# Varying a minibinder against a DUF6933 domain-containing protein

The target is a DUF6933 domain-containing protein from Brevibacillus.

Target sequence: MITIQCTKKLAEELPVALSDKEKMVSQPLYRWHAHLILLNRRKCVAVMNNVTRYNFIIYGLKKADFTRFDQIFLEKISENLIADGIEQSLIQKYLHHASEATFTQTSDRSIISQLNDMILLARYDMDNNVREIGVEELNQINRLSNQYPMSKLSQIFPRDAMQHALENLSMVNP

Starting binder sequence: SEAEEKLEEIKKDPEIAQKFIIFLKKVKGIVEKAEEDEEDEELKEDYEAFLEDGSKGPDFEFIARDKVEERFELADELENQ

The two are predicted to dock like this:
Amino acid sequence: MITIQCTKKLAEELPVALSDKEKMVSQPLYRWHAHLILLNRRKCVAVMNNVTRYNFIIYGLKKADFTRFDQIFLEKISENLIADGIEQSLIQKYLHHASEATFTQTSDRSIISQLNDMILLARYDMDNNVREIGVEELNQINRLSNQYPMSKLSQIFPRDAMQHALENLSMVNP
Amino acid sequence: SEAEEKLEEIKKDPEIAQKFIIFLKKVKGIVEKAEEDEEDEELKEDYEAFLEDGSKGPDFEFIARDKVEERFELADELENQ
Repeated sequence: MITIQCTKKLAEELPVALSDKEKMVSQPLYRWHAHLILLNRRKCVAVMNNVTRYNFIIYGLKKADFTRFDQIFLEKISENLIADGIEQSLIQKYLHHASEATFTQTSDRSIISQLNDMILLARYDMDNNVREIGVEELNQINRLSNQYPMSKLSQIFPRDAMQHALENLSMVNP
Repeated sequence: SEAEEKLEEIKKDPEIAQKFIIFLKKVKGIVEKAEEDEEDEELKEDYEAFLEDGSKGPDFEFIARDKVEERFELADELENQ
């Protein structure tokens, strides 16, 4: 089970009511914060893992996409992990236990603050790009956002923290 | 401090140092863009929140307001090694 902890702005776009965050049963590595933003006048969702700070922006969501946001989120997790060179067997093991999703309120203001800072860095990259933002440019932004240093992570970078967490999940998973 | 211990680890690994230099130069670019302000109040507010003390930023302790010039000088020193 995967938990998506949604800001109010994101919750307003979802077709379902949020569940009670105090009743979350998912393990911490399966908990993410998600925030709705506007980039280039398009609706986007920035997401960050509660444990590893692994993060990315889902760009250009239409109204119909929010009715299947859980599926889109899982697809984007896979795409970003593949793009960061994470081994397929680790990705499949993670996703196998994330087949069902629940939507709850946010629980951590520091993660939301870190998400907003990642958004600022991404906006800076978009503002300095003279071309319209396409698939390649979005991928490069999401790769860079996982290579910004965080002093609280033993692995320094979110990409490496996520790699480490997935390896540990594979070793201890009965 | 944990930040200073992490900085010493960063200095020892050229690949890690390069990523840190790229990050610091981007932060410097954001600071300079915010200072060019005419009517970009949103950018100014975002930048001030980014540098505010506390739990903000991808690595606030590395780039806190009282450390920012020291960190930009460090980035230049690492690049010239």

Every structure here is a computed model of target and binder, and every outcome is a prediction rather than a measurement.

1. Problem: Binder Phe20, in helix 2, rests against target Pro149. What does the substitution F20A do? Solution: The variant ranks far worse than the parent sequence, meaning the best design so far, and has no reliable modeled pose. Aromatic rings pair well with proline, and alanine is probably too small to stand in.

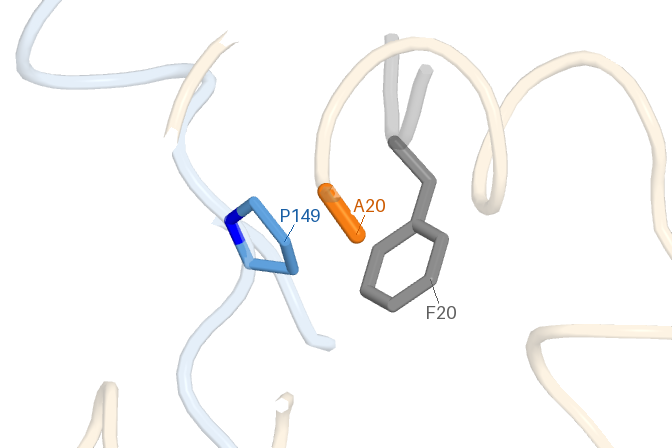
F20A beside target Pro149, with the old side chain in gray, the new one in orange and the target in blue. Throughout, dashed lines are the polar contacts of just the one model drawn; only those that persist from model to model count as bonds in the text.

2. Problem: One turn along, binder Phe23 contacts target Leu121, Tyr148 and Pro149. How does the larger ring of F23W fare? Solution: It is inferior by the score, so Phe23 stays. The binder cannot be placed with confidence, perhaps because tryptophan's double ring is too bulky for this site.

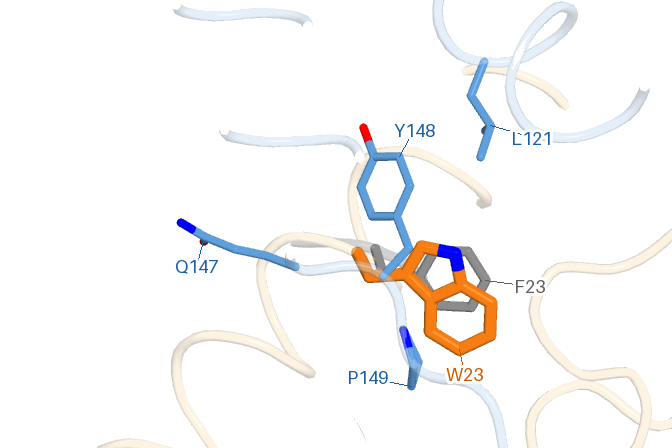
F23W with target Leu121, Gln147, Tyr148 and Pro149.

3. Problem: From helix 1, binder Lys6 hydrogen bonds to the target backbone at Ser151 and Leu153. What follows from K6I? Solution: The design ranks much worse and is set aside. No dependable complex emerges. Isoleucine's side chain cannot donate hydrogen bonds, so the binder probably loses a tether to this target loop.

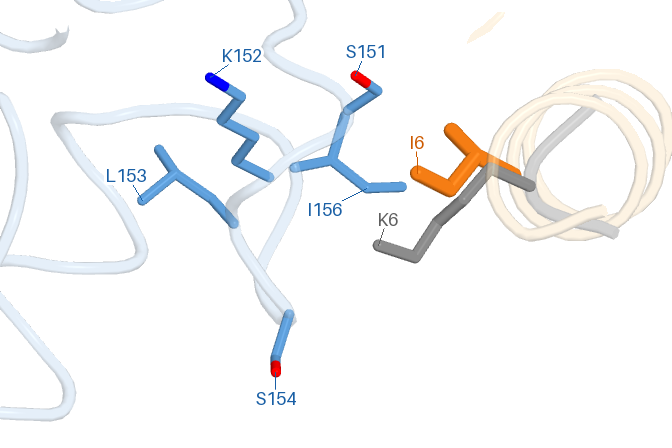
K6I with target Ser151, Lys152, Leu153, Ser154 and Ile156.

4. Problem: In helix 3, binder Leu43 touches target Leu120, while binder Tyr47 has no consistent partner. What do L43F and Y47F do together? Solution: The pair ranks about level with the parent sequence, which is retained. Phe43 meets the same leucine and Phe47 only grazes it, so the rings seem to add little useful packing.

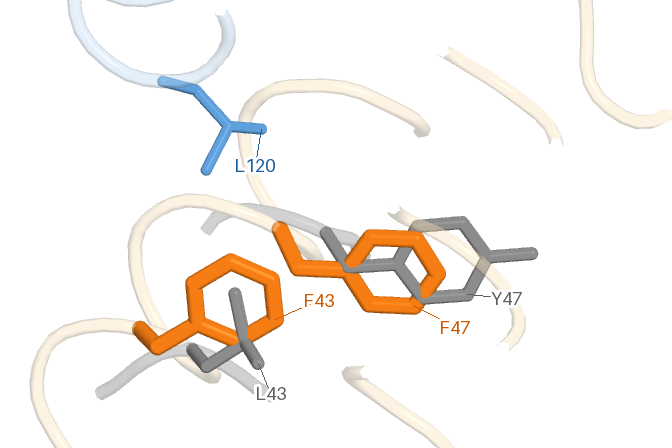
L43F and Y47F near target Leu120.

5. Problem: Binder Lys26, in helix 2, lies against target Leu121, Tyr124 and Asp125, with a salt bridge to Asp125 and a hydrogen bond to Tyr148. What if K26E reverses its charge? Solution: The result is far inferior by the score, and lysine stays. The pose is uncertain, but a carboxylate here would likely repel target Asp125.

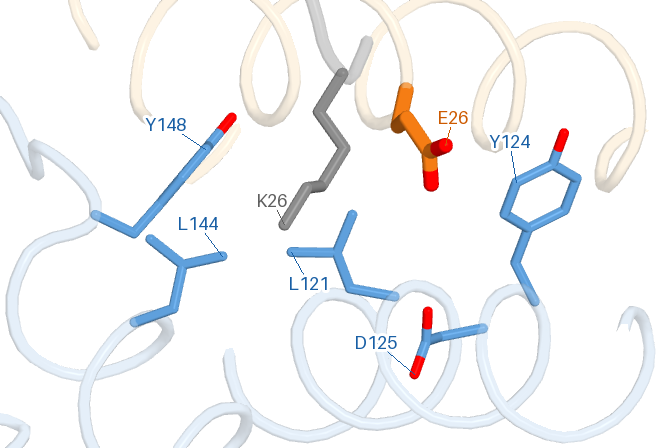
K26E among target Leu121, Tyr124, Asp125, Leu144 and Tyr148.

6. Problem: Binder Lys19, also in helix 2, leans on target Gln147 and Phe157. How does K19A compare? Solution: It ranks far worse and is dropped. Modeling finds no convincing arrangement of the two proteins. Lysine's long hydrocarbon stem probably supplies a packing surface that alanine lacks.

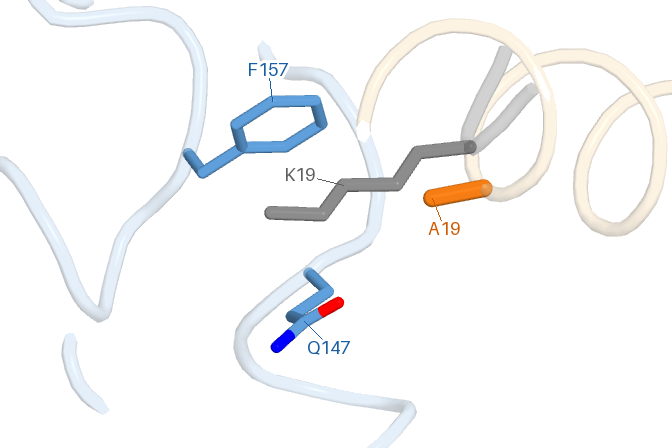
K19A beside target Gln147 and Phe157.

7. Problem: In helix 3, binder Asp46 forms a salt bridge with target Arg123, and binder Asp53 makes no lasting contact. What comes of D46Q with D53N? Solution: This design ranks better and becomes the parent sequence. The binder shifts, its Gln46 settling against target Leu120 and its Asn53 hydrogen bonding to target Asp117. Binder Asp59 gains a salt bridge to target Arg53 and backbone hydrogen bonds with target Ser151. Removing negative charge near Asp117 may help, though neither substitution is tested alone.

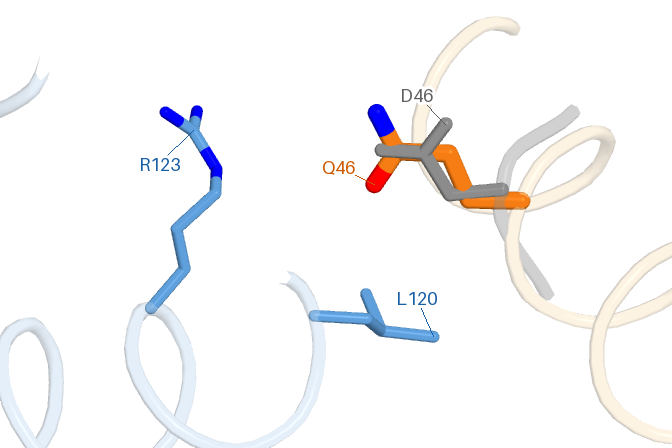
D46Q with target Leu120 and Arg123.

8. Problem: Binder Phe50, in helix 3, covers target Asp117, Leu120 and Leu121. What is the effect of F50M? Solution: Methionine is superior by the score and is carried forward. It keeps the Asp117 and Leu120 contacts, while binder Asp59 loses a hydrogen bond to target Ser151. A flexible chain may fit against the target helix more easily than a rigid ring, but the contacts alone do not explain the gain.

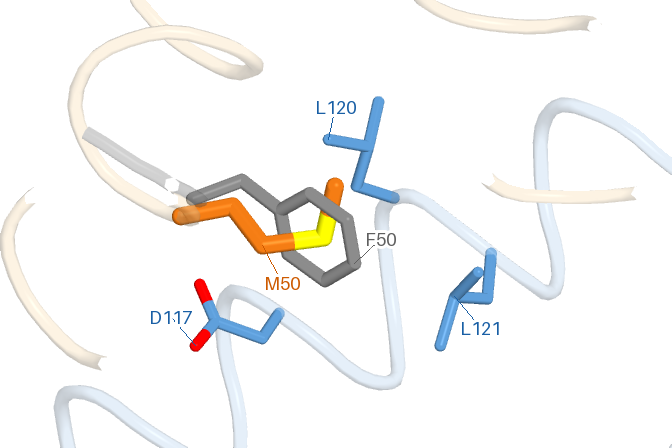
F50M against target Asp117, Leu120 and Leu121.

9. Problem: Asp59, in a binder loop, pairs with target Arg53, touches Gln114 and shares a backbone hydrogen bond with Ser151. Where does D59F land? Solution: It ranks about the same, so Asp59 remains. The ring spreads over target Arg53, Gln114, Met150, Lys152 and Leu153, but binder Phe60 loses contact with target Leu121, Tyr148 and Met150. The gains and losses plausibly cancel.

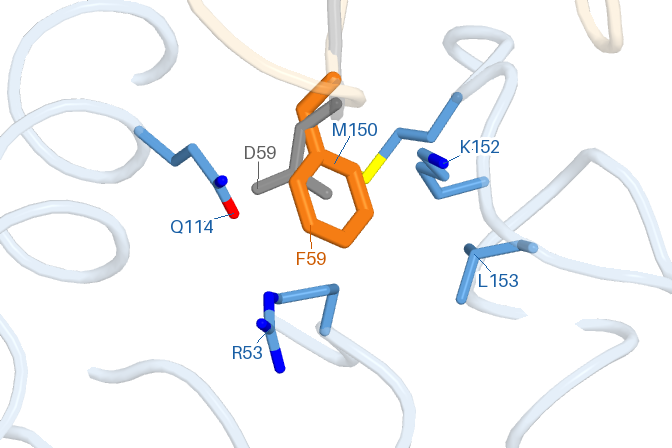
D59F with target Arg53, Gln114, Met150, Lys152 and Leu153.

10. Problem: Binder loop residue Phe62 sits on target Pro149, Met150 and Ser151. What happens with F62I? Solution: Far inferior by the score, the variant is discarded. Ile62 reaches only Pro149. Binder Asp59 gains a hydrogen bond to target Gln114 but loses its salt bridge, while binder Lys6 loses its bond to target Ser151 and binder Phe60 leaves target Leu121. The broad ring at position 62 may therefore help seat other parts of the interface.

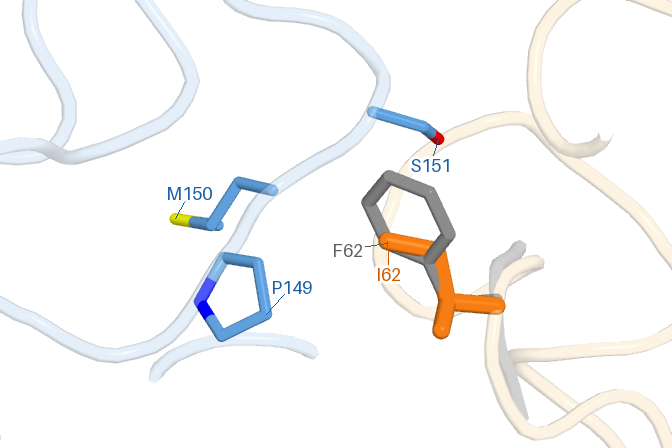
F62I beside target Pro149, Met150 and Ser151.

11. Problem: Binder Ala3, in helix 1, just brushes target Ser151, and binder Ile22, in helix 2, has no regular target contact. Do A3V and I22V change the ranking? Solution: It hardly moves, and neither is kept. Both valines stay peripheral, which may explain the tie, although binder Lys6 and Pro58 gain hydrogen bonds to the target backbone at Leu153 and Ser151, respectively.

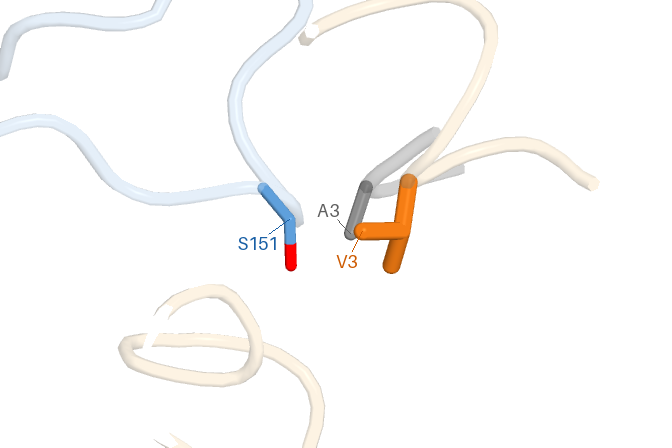
A3V near target Ser151.

12. Problem: What does A3V do alone, again replacing the binder alanine that skims target Ser151? Solution: This trial is also comparable by the score, and Ala3 stays. Val3 makes only glancing contact, and binder Lys6 again gains the bond to target Leu153. Together, the two trials suggest that neither valine matters much.

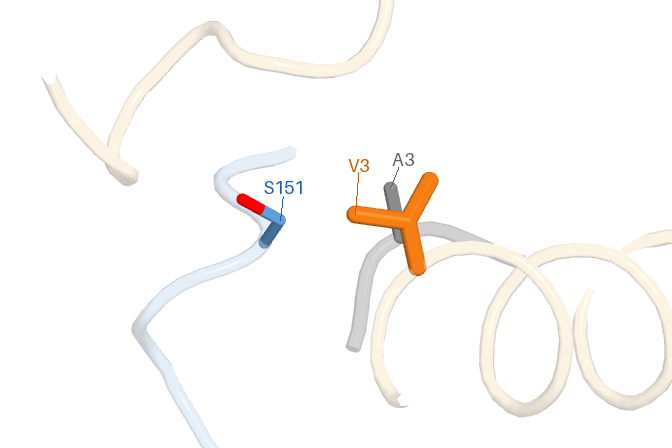
A3V alongside target Ser151.

13. Problem: Binder Lys26 still contacts target Leu121, Tyr124 and Asp125, with its salt bridge and its hydrogen bond to Tyr148. How does the uncharged K26M fare? Solution: It ranks on a par with the parent sequence and is not adopted. Met26 keeps the packing without either polar bond, and binder Lys6 and Pro58 gain hydrogen bonds to the target backbone. The salt bridge thus looks dispensable, and glutamate's penalty probably comes from its negative charge.

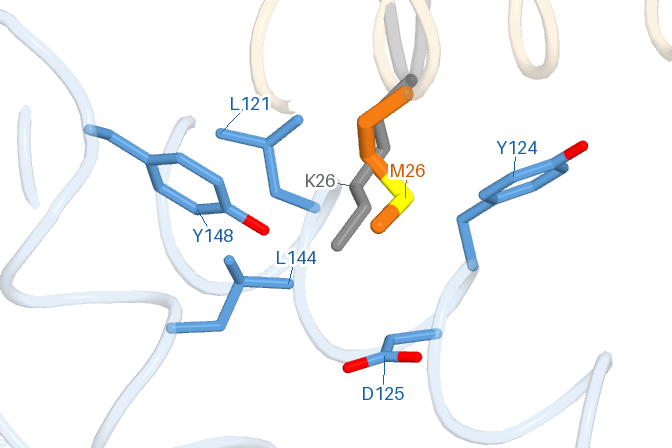
K26M among target Leu121, Tyr124, Asp125, Leu144 and Tyr148.

14. Problem: Binder loop residue Phe60 nestles among target Asp117, Met118, Leu121, Tyr148 and Met150. What does F60G do? Solution: The design ranks far worse, so Phe60 is retained. There is no trustworthy pose. Glycine presumably leaves a largely hydrophobic pocket empty and may also loosen the loop.

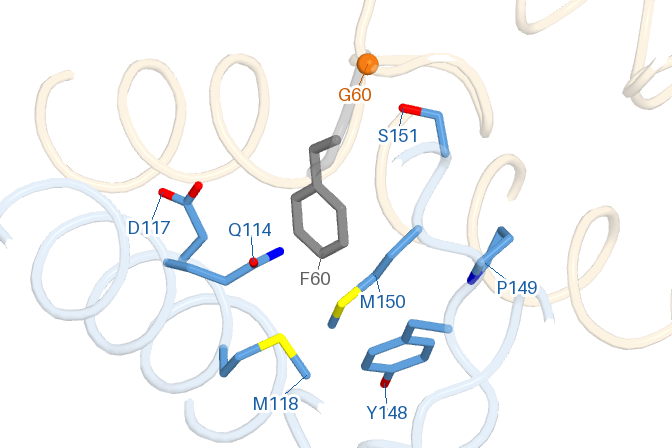
F60G laid onto the earlier design's pose, with target residues including Asp117, Met118, Tyr148 and Met150.

15. Problem: Binder Ile16, in helix 2, touches target Phe157. What results from the smaller, polar I16S? Solution: Serine is superior by the score and joins the parent sequence. It still touches Phe157. Binder Lys6 gains a hydrogen bond to the backbone of target Leu153 but loses contact with Ser154, and binder Phe20 eases away from target Pro149. A smaller residue may let the helices settle differently, but the cause is unclear.

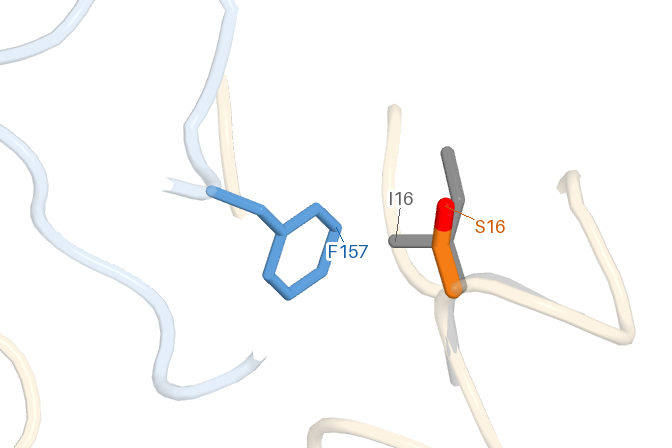
I16S beside target Phe157.

16. Problem: Binder Phe20 now makes only faint contact with target Pro149. How does F20E compare? Solution: It is much inferior by the score and goes no further. As with alanine, the binder's placement is unresolved. So light a contact hardly explains the penalty, and the ring may also support the binder's own fold.

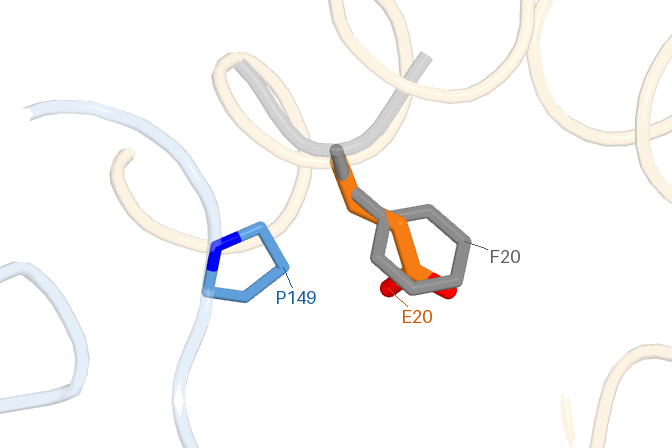
F20E near target Pro149.

17. Problem: Binder Phe23 still meets target Leu121, Tyr148 and Pro149. What if F23Y adds a hydroxyl? Solution: The two designs rank roughly alike, and phenylalanine stays. Tyr23 keeps the same partners, suggesting that a single ring fits where tryptophan does not. Binder Phe20 regains target Pro149, and the backbone of binder Phe60 bonds to target Ser151. Meanwhile, binder Asn53 trades its bond to target Asp117 for contact with Ser113, and binder Asp59 loses target Arg53 and Gln114.

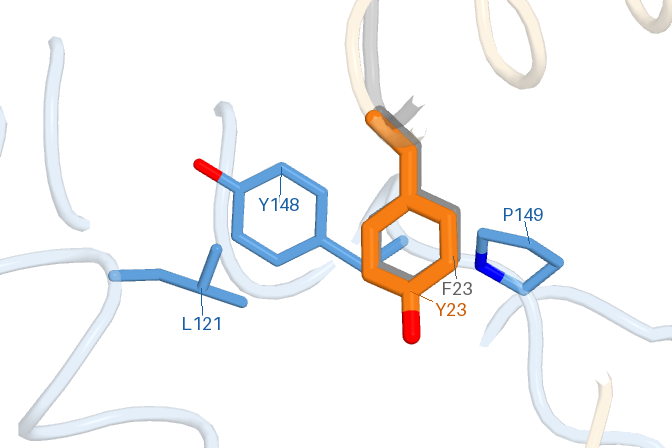
F23Y with target Leu121, Tyr148 and Pro149.

18. Problem: Binder loop residue Pro58 rests on target Lys152 and makes backbone hydrogen bonds with it and with target Ser151. What does P58G bring? Solution: The variant ranks better and is kept. Gly58 scarcely reaches either residue, but binder Asp59 now contacts Lys152 and adds a backbone hydrogen bond to Ser151. Binder Asn53 gains a bond to target Gln114, while binder Glu61 loses one to Ser151. Glycine's flexibility may let its neighbors fit more closely.

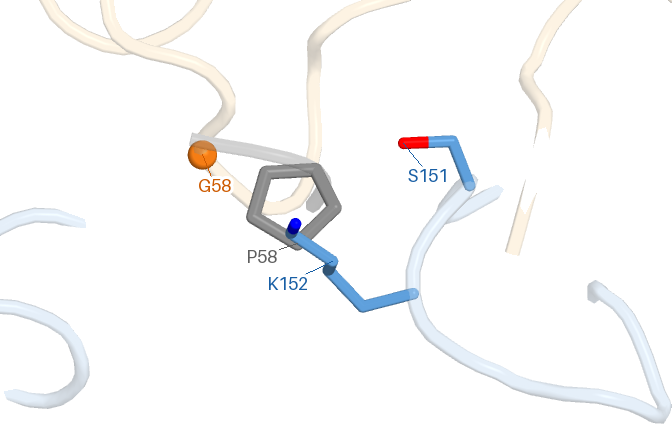
P58G beside target Ser151 and Lys152.

The best design overall carries I16S, D46Q, F50M, D53N and P58G. It ranks far better than the start, and its interface is predicted with confidence.

Final binder sequence: SEAEEKLEEIKKDPESAQKFIIFLKKVKGIVEKAEEDEEDEELKEQYEAMLENGSKGGDFEFIARDKVEERFELADELENQ

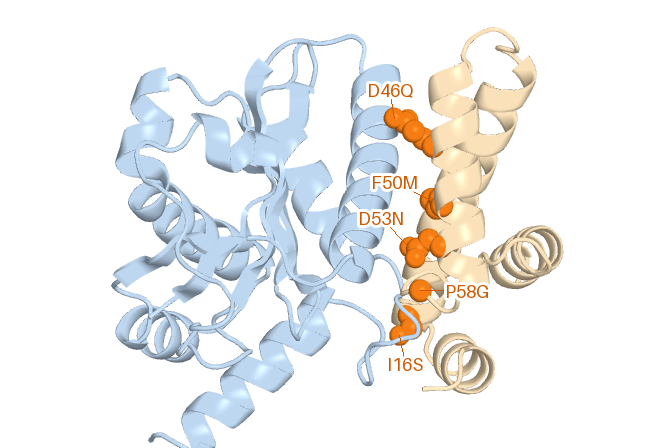
The final complex, with the target in pale blue, the binder in pale orange and side chains that differ from the start as orange spheres.

For this target, the predictions favor aromatic rings at binder positions 20, 23, 60 and 62, gathered around target Leu121 and the loop from Tyr148 to Ser151. Phenylalanine suits each position, and tyrosine is tolerated at 23. They also favor binder Lys6 for hydrogen bonds to that loop's backbone, Lys19 for its reach to target Gln147 and Phe157, and a long positive or neutral side chain at binder position 26, beside target Asp125.

Along the target helix bearing Gln114, Asp117 and Leu120, the preferred binder has a flexible Met50 and the neutral amides Gln46 and Asn53, which are supported only as a pair. Small residues are favored at two other binder sites: serine at 16 and glycine at 58.

The changes to avoid, by these predictions, are removing any of the key rings, enlarging position 23 to tryptophan, replacing Lys6 or Lys19 with a shorter nonpolar residue, and placing a negative charge at position 26.